User: The target is the iron-binding protein IscA from Gammaproteobacteria: MAITLTDTAAQRIRDFLDKRGKGIGLRLGVKPSGCSGMAYVMEFADELQDEDQVFEDKGVKLIIDPKSLLYLDGTELDYAKEGLNEGFKFNNPNEKDRCGCGESFTV

The starting binder is this nanobody, numbered sequentially: QLQLVESGGGLVQAGGSMRLSCAASGFEFIELDGWHRQAPGKQRELVAKIFLDTTDYDDSVKGRFTISRDNTKNTVYLQMNSLKVEDTAVYYCAALSLDNPLAPDYWGQGTQVTVSS

Expert: All structures and binding changes here are computed predictions, unconfirmed by measurement.

User: In the first trial, does the binder with Phe29 to Asp, Leu96 to Arg and Pro101 to Leu bind more tightly than the start?

Expert: No; predicted binding is far weaker. In the starting binder, Phe29 rests against the target's Arg20 and Lys22, Leu96 against its Phe16, and Pro101 among its Phe16, Met42, Phe44 and Phe88. The variant cannot be placed reliably. New charges and a reshaped CDR3 loop may spoil this packing, but no swap is isolated.

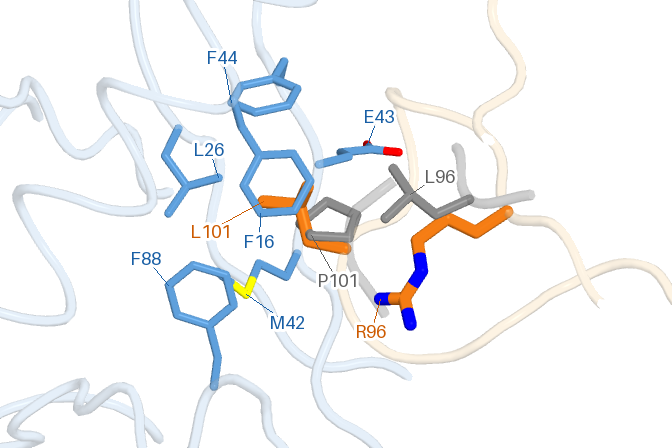
Pro101 to Leu and Leu96 to Arg near target Phe16, Met42, Phe44 and Phe88, with old side chains gray, new ones orange and target residues blue. Here and below, any dashes link polar atoms that lie close in one sampled model; the discussion ignores those that don't recur across predictions.

User: Would Phe29 to Asp, Leu52 to Lys and Asp56 to Leu make binding worse or better?

Expert: Far worse, by prediction, with no dependable pose. In CDR2, Leu52 lies against the target's Asp15 and Lys19, while Asp56 forms a salt bridge with its Lys81. Leucine cannot keep that bridge, and the new lysine may repel target Lys19.

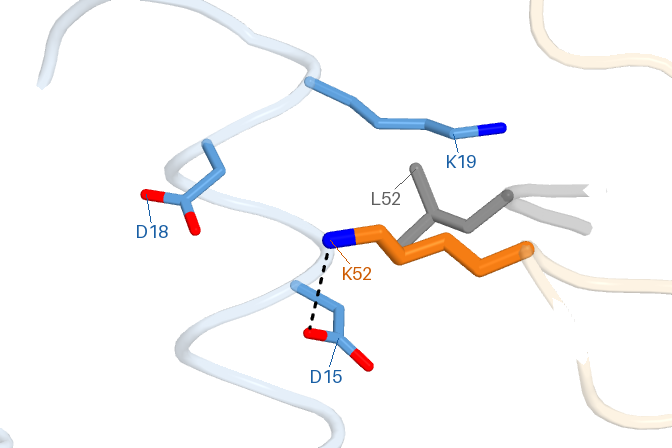
Leu52 to Lys beside target Asp15, Asp18 and Lys19.

User: Is the variant with Glu31 to Asp, Leu96 to Pro and Ala103 to Ser a stronger binder?

Expert: No, it is predicted to be much weaker, and its placement is uncertain. The binder's Glu31 pairs with target Lys19, while its Ala103 has no stable contact. Proline at 96 might distort CDR3 beside target Phe16.

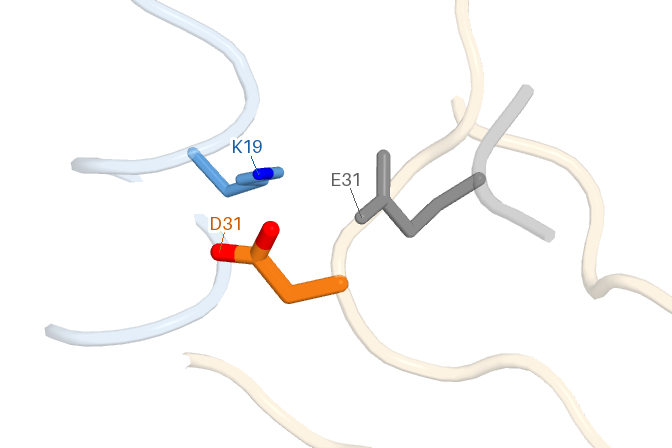
Glu31 to Asp near target Lys19, overlaid on the earlier pose.

User: Do Lys49 to Ser, Asp56 to Trp and Leu98 to Tyr bring about stronger binding?

Expert: No, modelled binding weakens sharply, leaving no trustworthy pose. The binder's Lys49 and Asp56 form salt bridges with target Glu86 and Lys81, and both swaps remove the necessary charge. Tyrosine may also crowd the space Leu98 fills against the target's Phe16, Lys19 and Arg20.

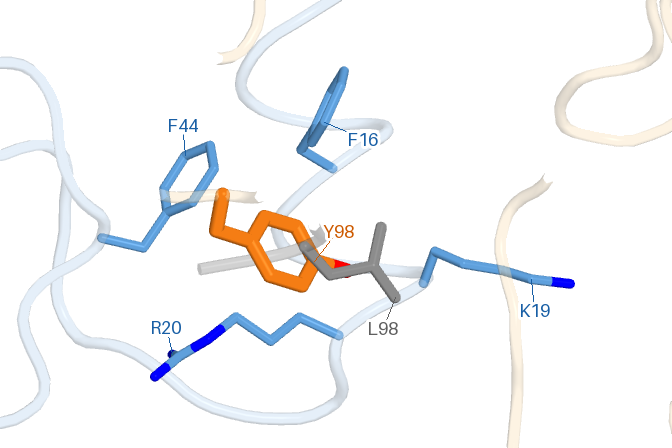
Leu98 to Tyr near target Phe16, Lys19 and Arg20, overlaid on the earlier pose.

User: Does the Leu52 to His variant bind more tightly than the start?

Expert: Yes, it is predicted to bind more tightly and becomes the current lead. Histidine keeps leucine's packing against Asp15 and Lys19 on the target's helix and adds a hydrogen bond to its Asp18. The binder's Phe51 also gains contact with target Lys19. A ring that both packs and hydrogen bonds probably suits this charged surface better than a purely nonpolar side chain.

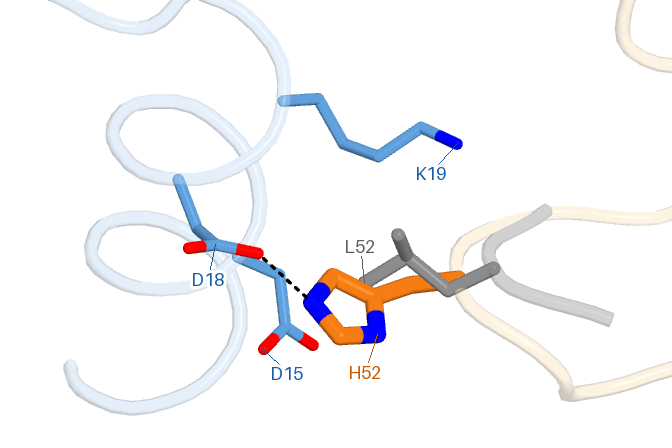
Leu52 to His beside target Asp15, Asp18 and Lys19.

User: Would Glu31 to Asp, Asp56 to Glu and Asn100 to Asp make the current lead worse or better?

Expert: Worse, in the prediction. Binder positions 31 and 100 keep their contacts. Glu56 still pairs with target Lys81, but loses aspartate's packing against target Leu84 and approaches target Glu86, so the longer acid may be repelled. Elsewhere, the binder's His52 loses contact with target Lys19, while its Leu98 gains a backbone hydrogen bond to target Arg20.

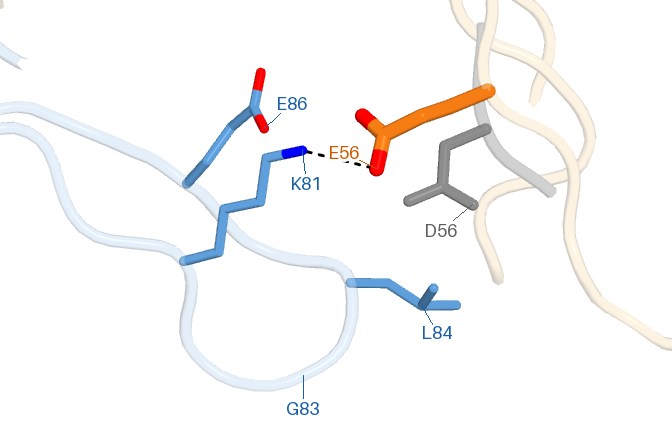
Asp56 to Glu near target Lys81, Leu84 and Glu86.

User: Is the variant with only Glu31 to Asp a stronger binder than the current lead?

Expert: No, it is computed to be about equivalent, so the swap is not kept. Either acid in this CDR1 position lies against target Lys19 and forms a salt bridge with it, suggesting that length matters little here.

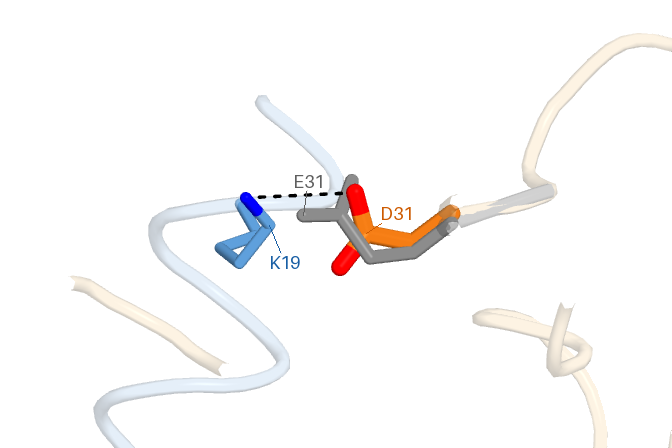
Glu31 to Asp beside target Lys19.

User: Do Glu31 to Pro, Asp99 to Glu and Leu102 to Met strengthen binding?

Expert: No, predicted binding falls steeply, and the new contacts are uncertain. Proline removes the charge facing target Lys19. The other swaps may unsettle CDR3, where Asp99 pairs with target Arg20 and makes a backbone-to-backbone hydrogen bond with target Phe44, and Leu102 covers the target's Tyr40, Val41 and Met42.

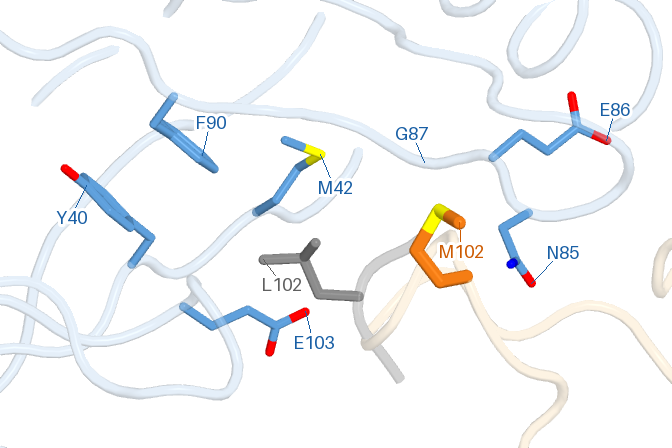
Leu102 to Met near target Tyr40, Met42 and Phe90, overlaid on the earlier pose.

User: Does the Asn100 to Tyr variant bind more tightly than the current lead?

Expert: No; binding is expected to be far weaker. The binder's Asn100, in CDR3, only grazes target Met42, and the variant has no reliable pose, so the contacts do not explain the drop.

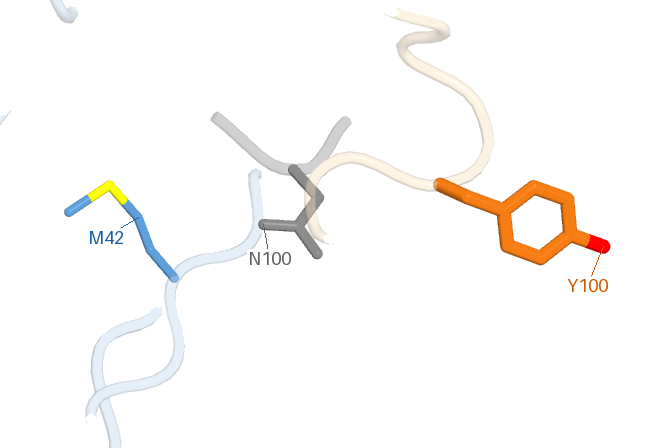
Asn100 to Tyr near target Met42, overlaid on the earlier pose.

User: Hypothetically, would Tyr57 to Ile, Asp99 to Val and Asn100 to Tyr make binding worse or better?

Expert: Much worse, as modelled, with no clear placement. The binder's Tyr57 only brushes target Leu84, but valine at 99 gives up the salt bridge to target Arg20. The tyrosine swap, damaging alone, could also account for the loss.

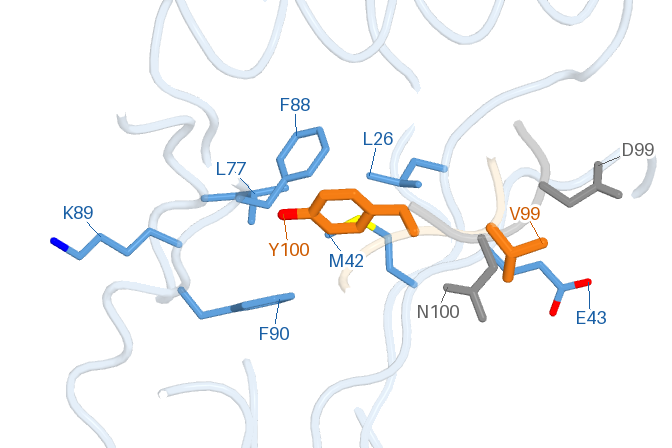
Asn100 to Tyr and Asp99 to Val with target Met42, Glu43 and Phe88, overlaid on the earlier pose.

User: Is the variant with Glu31 to Asp, His52 to Leu and Leu96 to Pro a stronger binder?

Expert: No, far weaker by prediction, and its pose is unresolved. Returning to leucine at 52 forfeits the hydrogen bond to target Asp18. Proline at 96, which restricts the backbone and lacks an amide hydrogen, again appears in a large loss, though it is not isolated.

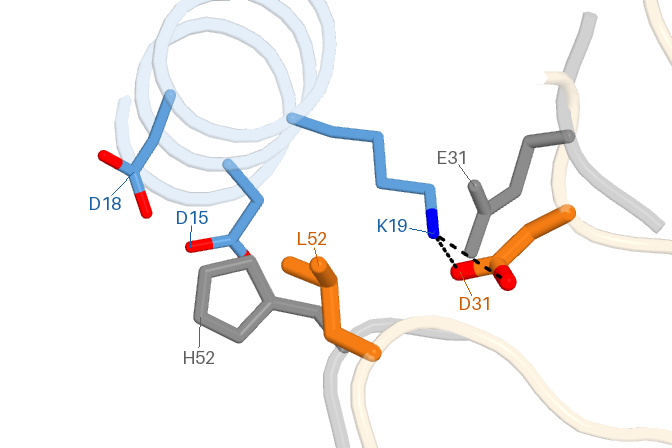
His52 to Leu and Glu31 to Asp near target Asp15, Asp18 and Lys19.

User: Do Asp58 to Pro, Asp99 to Thr and Pro101 to Asp bring about stronger binding?

Expert: No, computed binding weakens greatly, without a credible pose. The binder's Asp58 hardly reaches target Leu84, so the CDR3 swaps are likelier causes. Threonine cannot form the salt bridge to target Arg20, and aspartate at 101 would bury a charge in the target's hydrophobic patch.

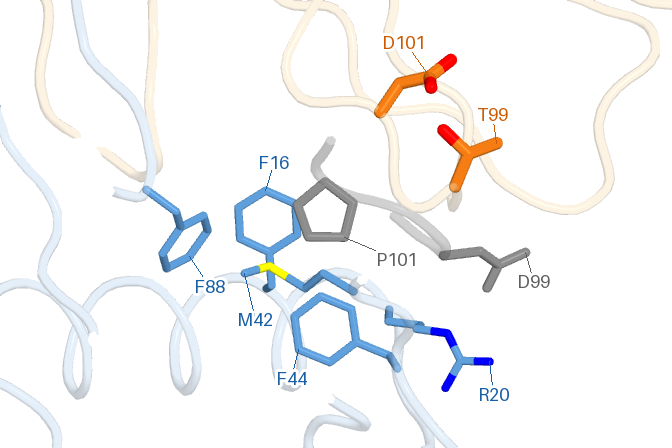
Pro101 to Asp and Asp99 to Thr near target Phe16, Arg20 and Phe44, overlaid on the earlier pose.

User: With Leu32 to Pro, His52 to Leu and Leu96 to Gly, does the binder hold on more tightly?

Expert: No; predicted binding is much weaker, and the new contacts cannot be trusted. The binder's Leu32 has no consistent contact to lose. Leucine at 52 drops the bond to target Asp18, while glycine removes the side chain beside target Phe16 and may loosen CDR3.

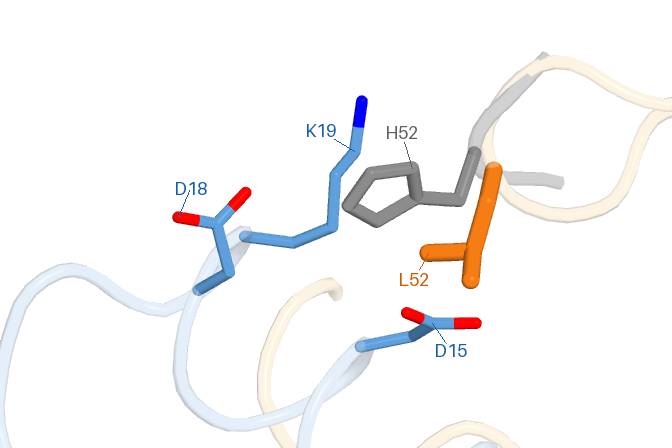
His52 to Leu near target Asp15, Asp18 and Lys19, overlaid on the earlier pose.

User: Would Glu31 to Asp, Asn100 to Tyr and Asp105 to Pro make the current lead worse or better?

Expert: Better, according to the prediction, and all three join His52 in the current lead. Where asparagine skimmed target Met42, Tyr100 packs against target Glu43 and hydrogen bonds to it. The binder's Asp31 keeps the bridge to target Lys19, though its Leu96 loses contact with target Phe16.

Alone, the swap at 31 is neutral and the one at 100 very harmful, so context matters. Binder position 105 has no stable contact before or after, but proline there may shape CDR3 to accommodate the tyrosine.

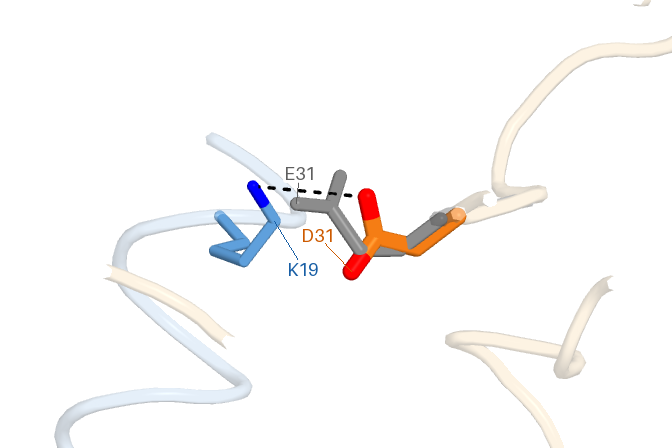
Glu31 to Asp next to target Lys19.

User: Is the variant with Phe29 to Asp, His52 to Leu and Leu102 to Phe stronger than this lead?

Expert: No, it is modelled as weaker. The binder's Asp29 loses the ring's packing against target Arg20 and Lys22, its Leu52 lacks the bond to target Asp18, and its Phe51 leaves target Lys19. At 102, phenylalanine trades the target's Tyr40 and Val41 for its Phe88. That contact and a new backbone hydrogen bond from binder Leu98 to target Arg20 apparently do not compensate.

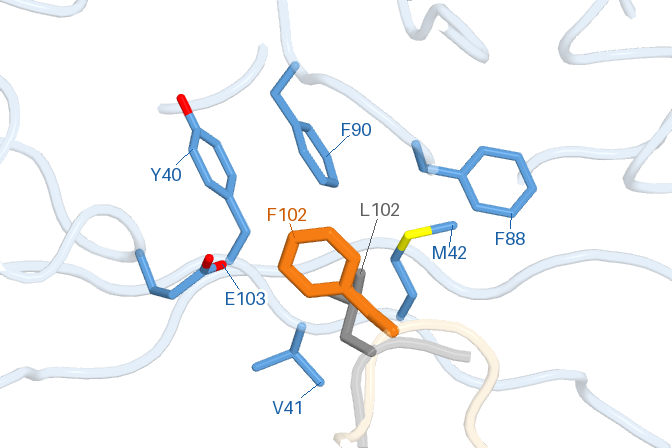
Leu102 to Phe among target Tyr40, Met42, Phe88 and Phe90.

User: Do Asp31 to Asn, Tyr57 to Asp and Leu98 to Phe produce stronger binding?

Expert: No, expected binding drops heavily, with no convincing pose. Asparagine removes the charge paired with target Lys19, whereas binder position 57 has little contact to lose. Like tyrosine earlier, phenylalanine at 98 may be too bulky against the target's helix.

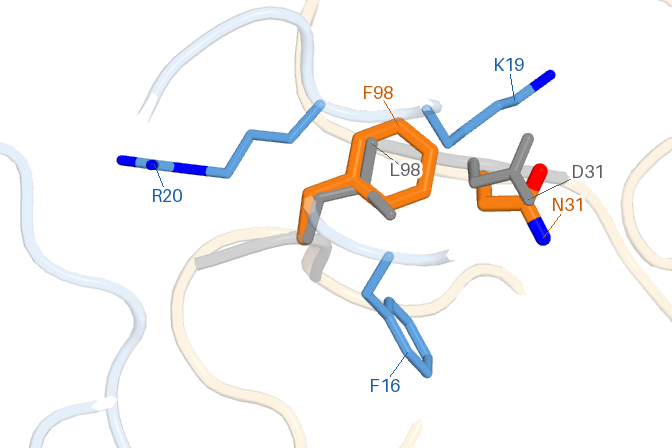
Leu98 to Phe and Asp31 to Asn near target Phe16, Lys19 and Arg20.

User: Does the variant with Phe29 to Arg, Lys49 to Arg and Leu98 to Gly bind more tightly?

Expert: No; it is predicted to bind far more weakly and cannot be positioned with confidence. Arginine at 29 would face the target's positive Arg20 and Lys22, and glycine strips away the packing at 98. Arginine at 49 keeps the charge for target Glu86 but may not reproduce lysine's hydrogen bond to the backbone of target Leu84.

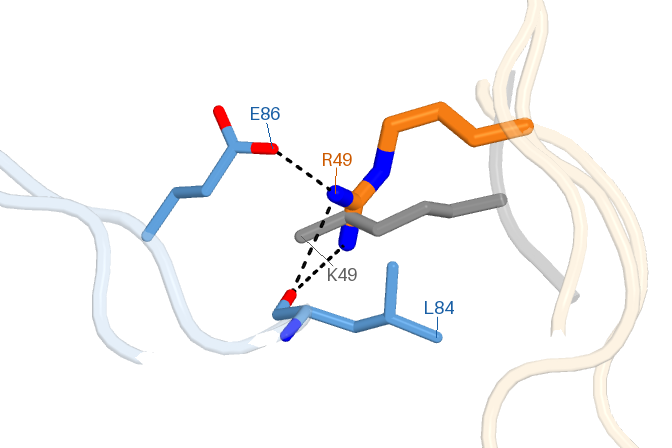
Lys49 to Arg beside target Leu84 and Glu86.

User: Would Leu32 to Pro, Leu96 to Ile and Ser97 to Asp make binding worse or better?

Expert: Better, as computed, and all three enter the current lead. Isoleucine at 96 restores packing against target Phe16, perhaps because its branched shape fits there. Binder position 97 still only grazes that ring, and 32 still has no stable contact. The binder's His52 gains packing against target Asp18, while its Asp31 loses packing against target Lys19 but keeps the salt bridge. No single swap can take the credit.

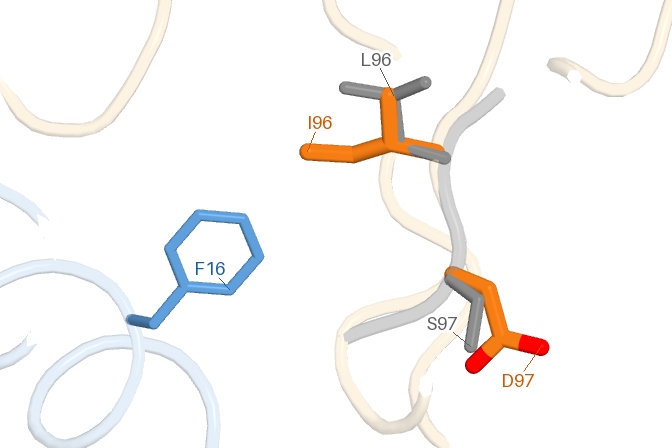
Leu96 to Ile and Ser97 to Asp beside target Phe16.

User: Which design is best overall?

Expert: The one carrying Glu31 to Asp, Leu32 to Pro, Leu52 to His, Leu96 to Ile, Ser97 to Asp, Asn100 to Tyr and Asp105 to Pro. It is predicted to bind far better than the start, with a confidently modelled interface.

Its sequence is: QLQLVESGGGLVQAGGSMRLSCAASGFEFIDPDGWHRQAPGKQRELVAKIFHDTTDYDDSVKGRFTISRDNTKNTVYLQMNSLKVEDTAVYYCAAIDLDYPLAPPYWGQGTQVTVSS

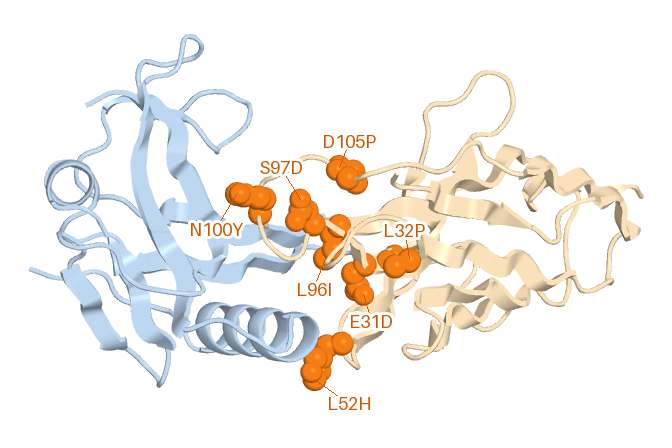
The whole final complex, with the target pale blue, the binder pale orange and side chains that differ from the start as orange spheres.

User: What does this target want from a binder?

Expert: The predictions favor nonpolar, nonaromatic side chains at binder positions 96, 98, 101 and 102, covering the target's Phe16, Tyr40, Met42, Phe44 and Phe88. Along and just beyond the target's helix, they favor the binder's Phe29 and Phe51 for packing and its His52 for bonding to target Asp18, the only gain traced to a single swap.

Around this core, they favor matched charges: binder acids at 31, 56 and 99 for target Lys19, Lys81 and Arg20, and binder Lys49 for target Glu86. Tyrosine at 100 can engage target Glu43, but is favored only alongside the binder's Asp31 and Pro105.

They disfavor removing those salt bridges, placing charges at binder positions 29, 96 or 101, putting proline or glycine at 96, and putting glycine or an aromatic ring at 98. These warnings come from combined swaps, so each remains an inference.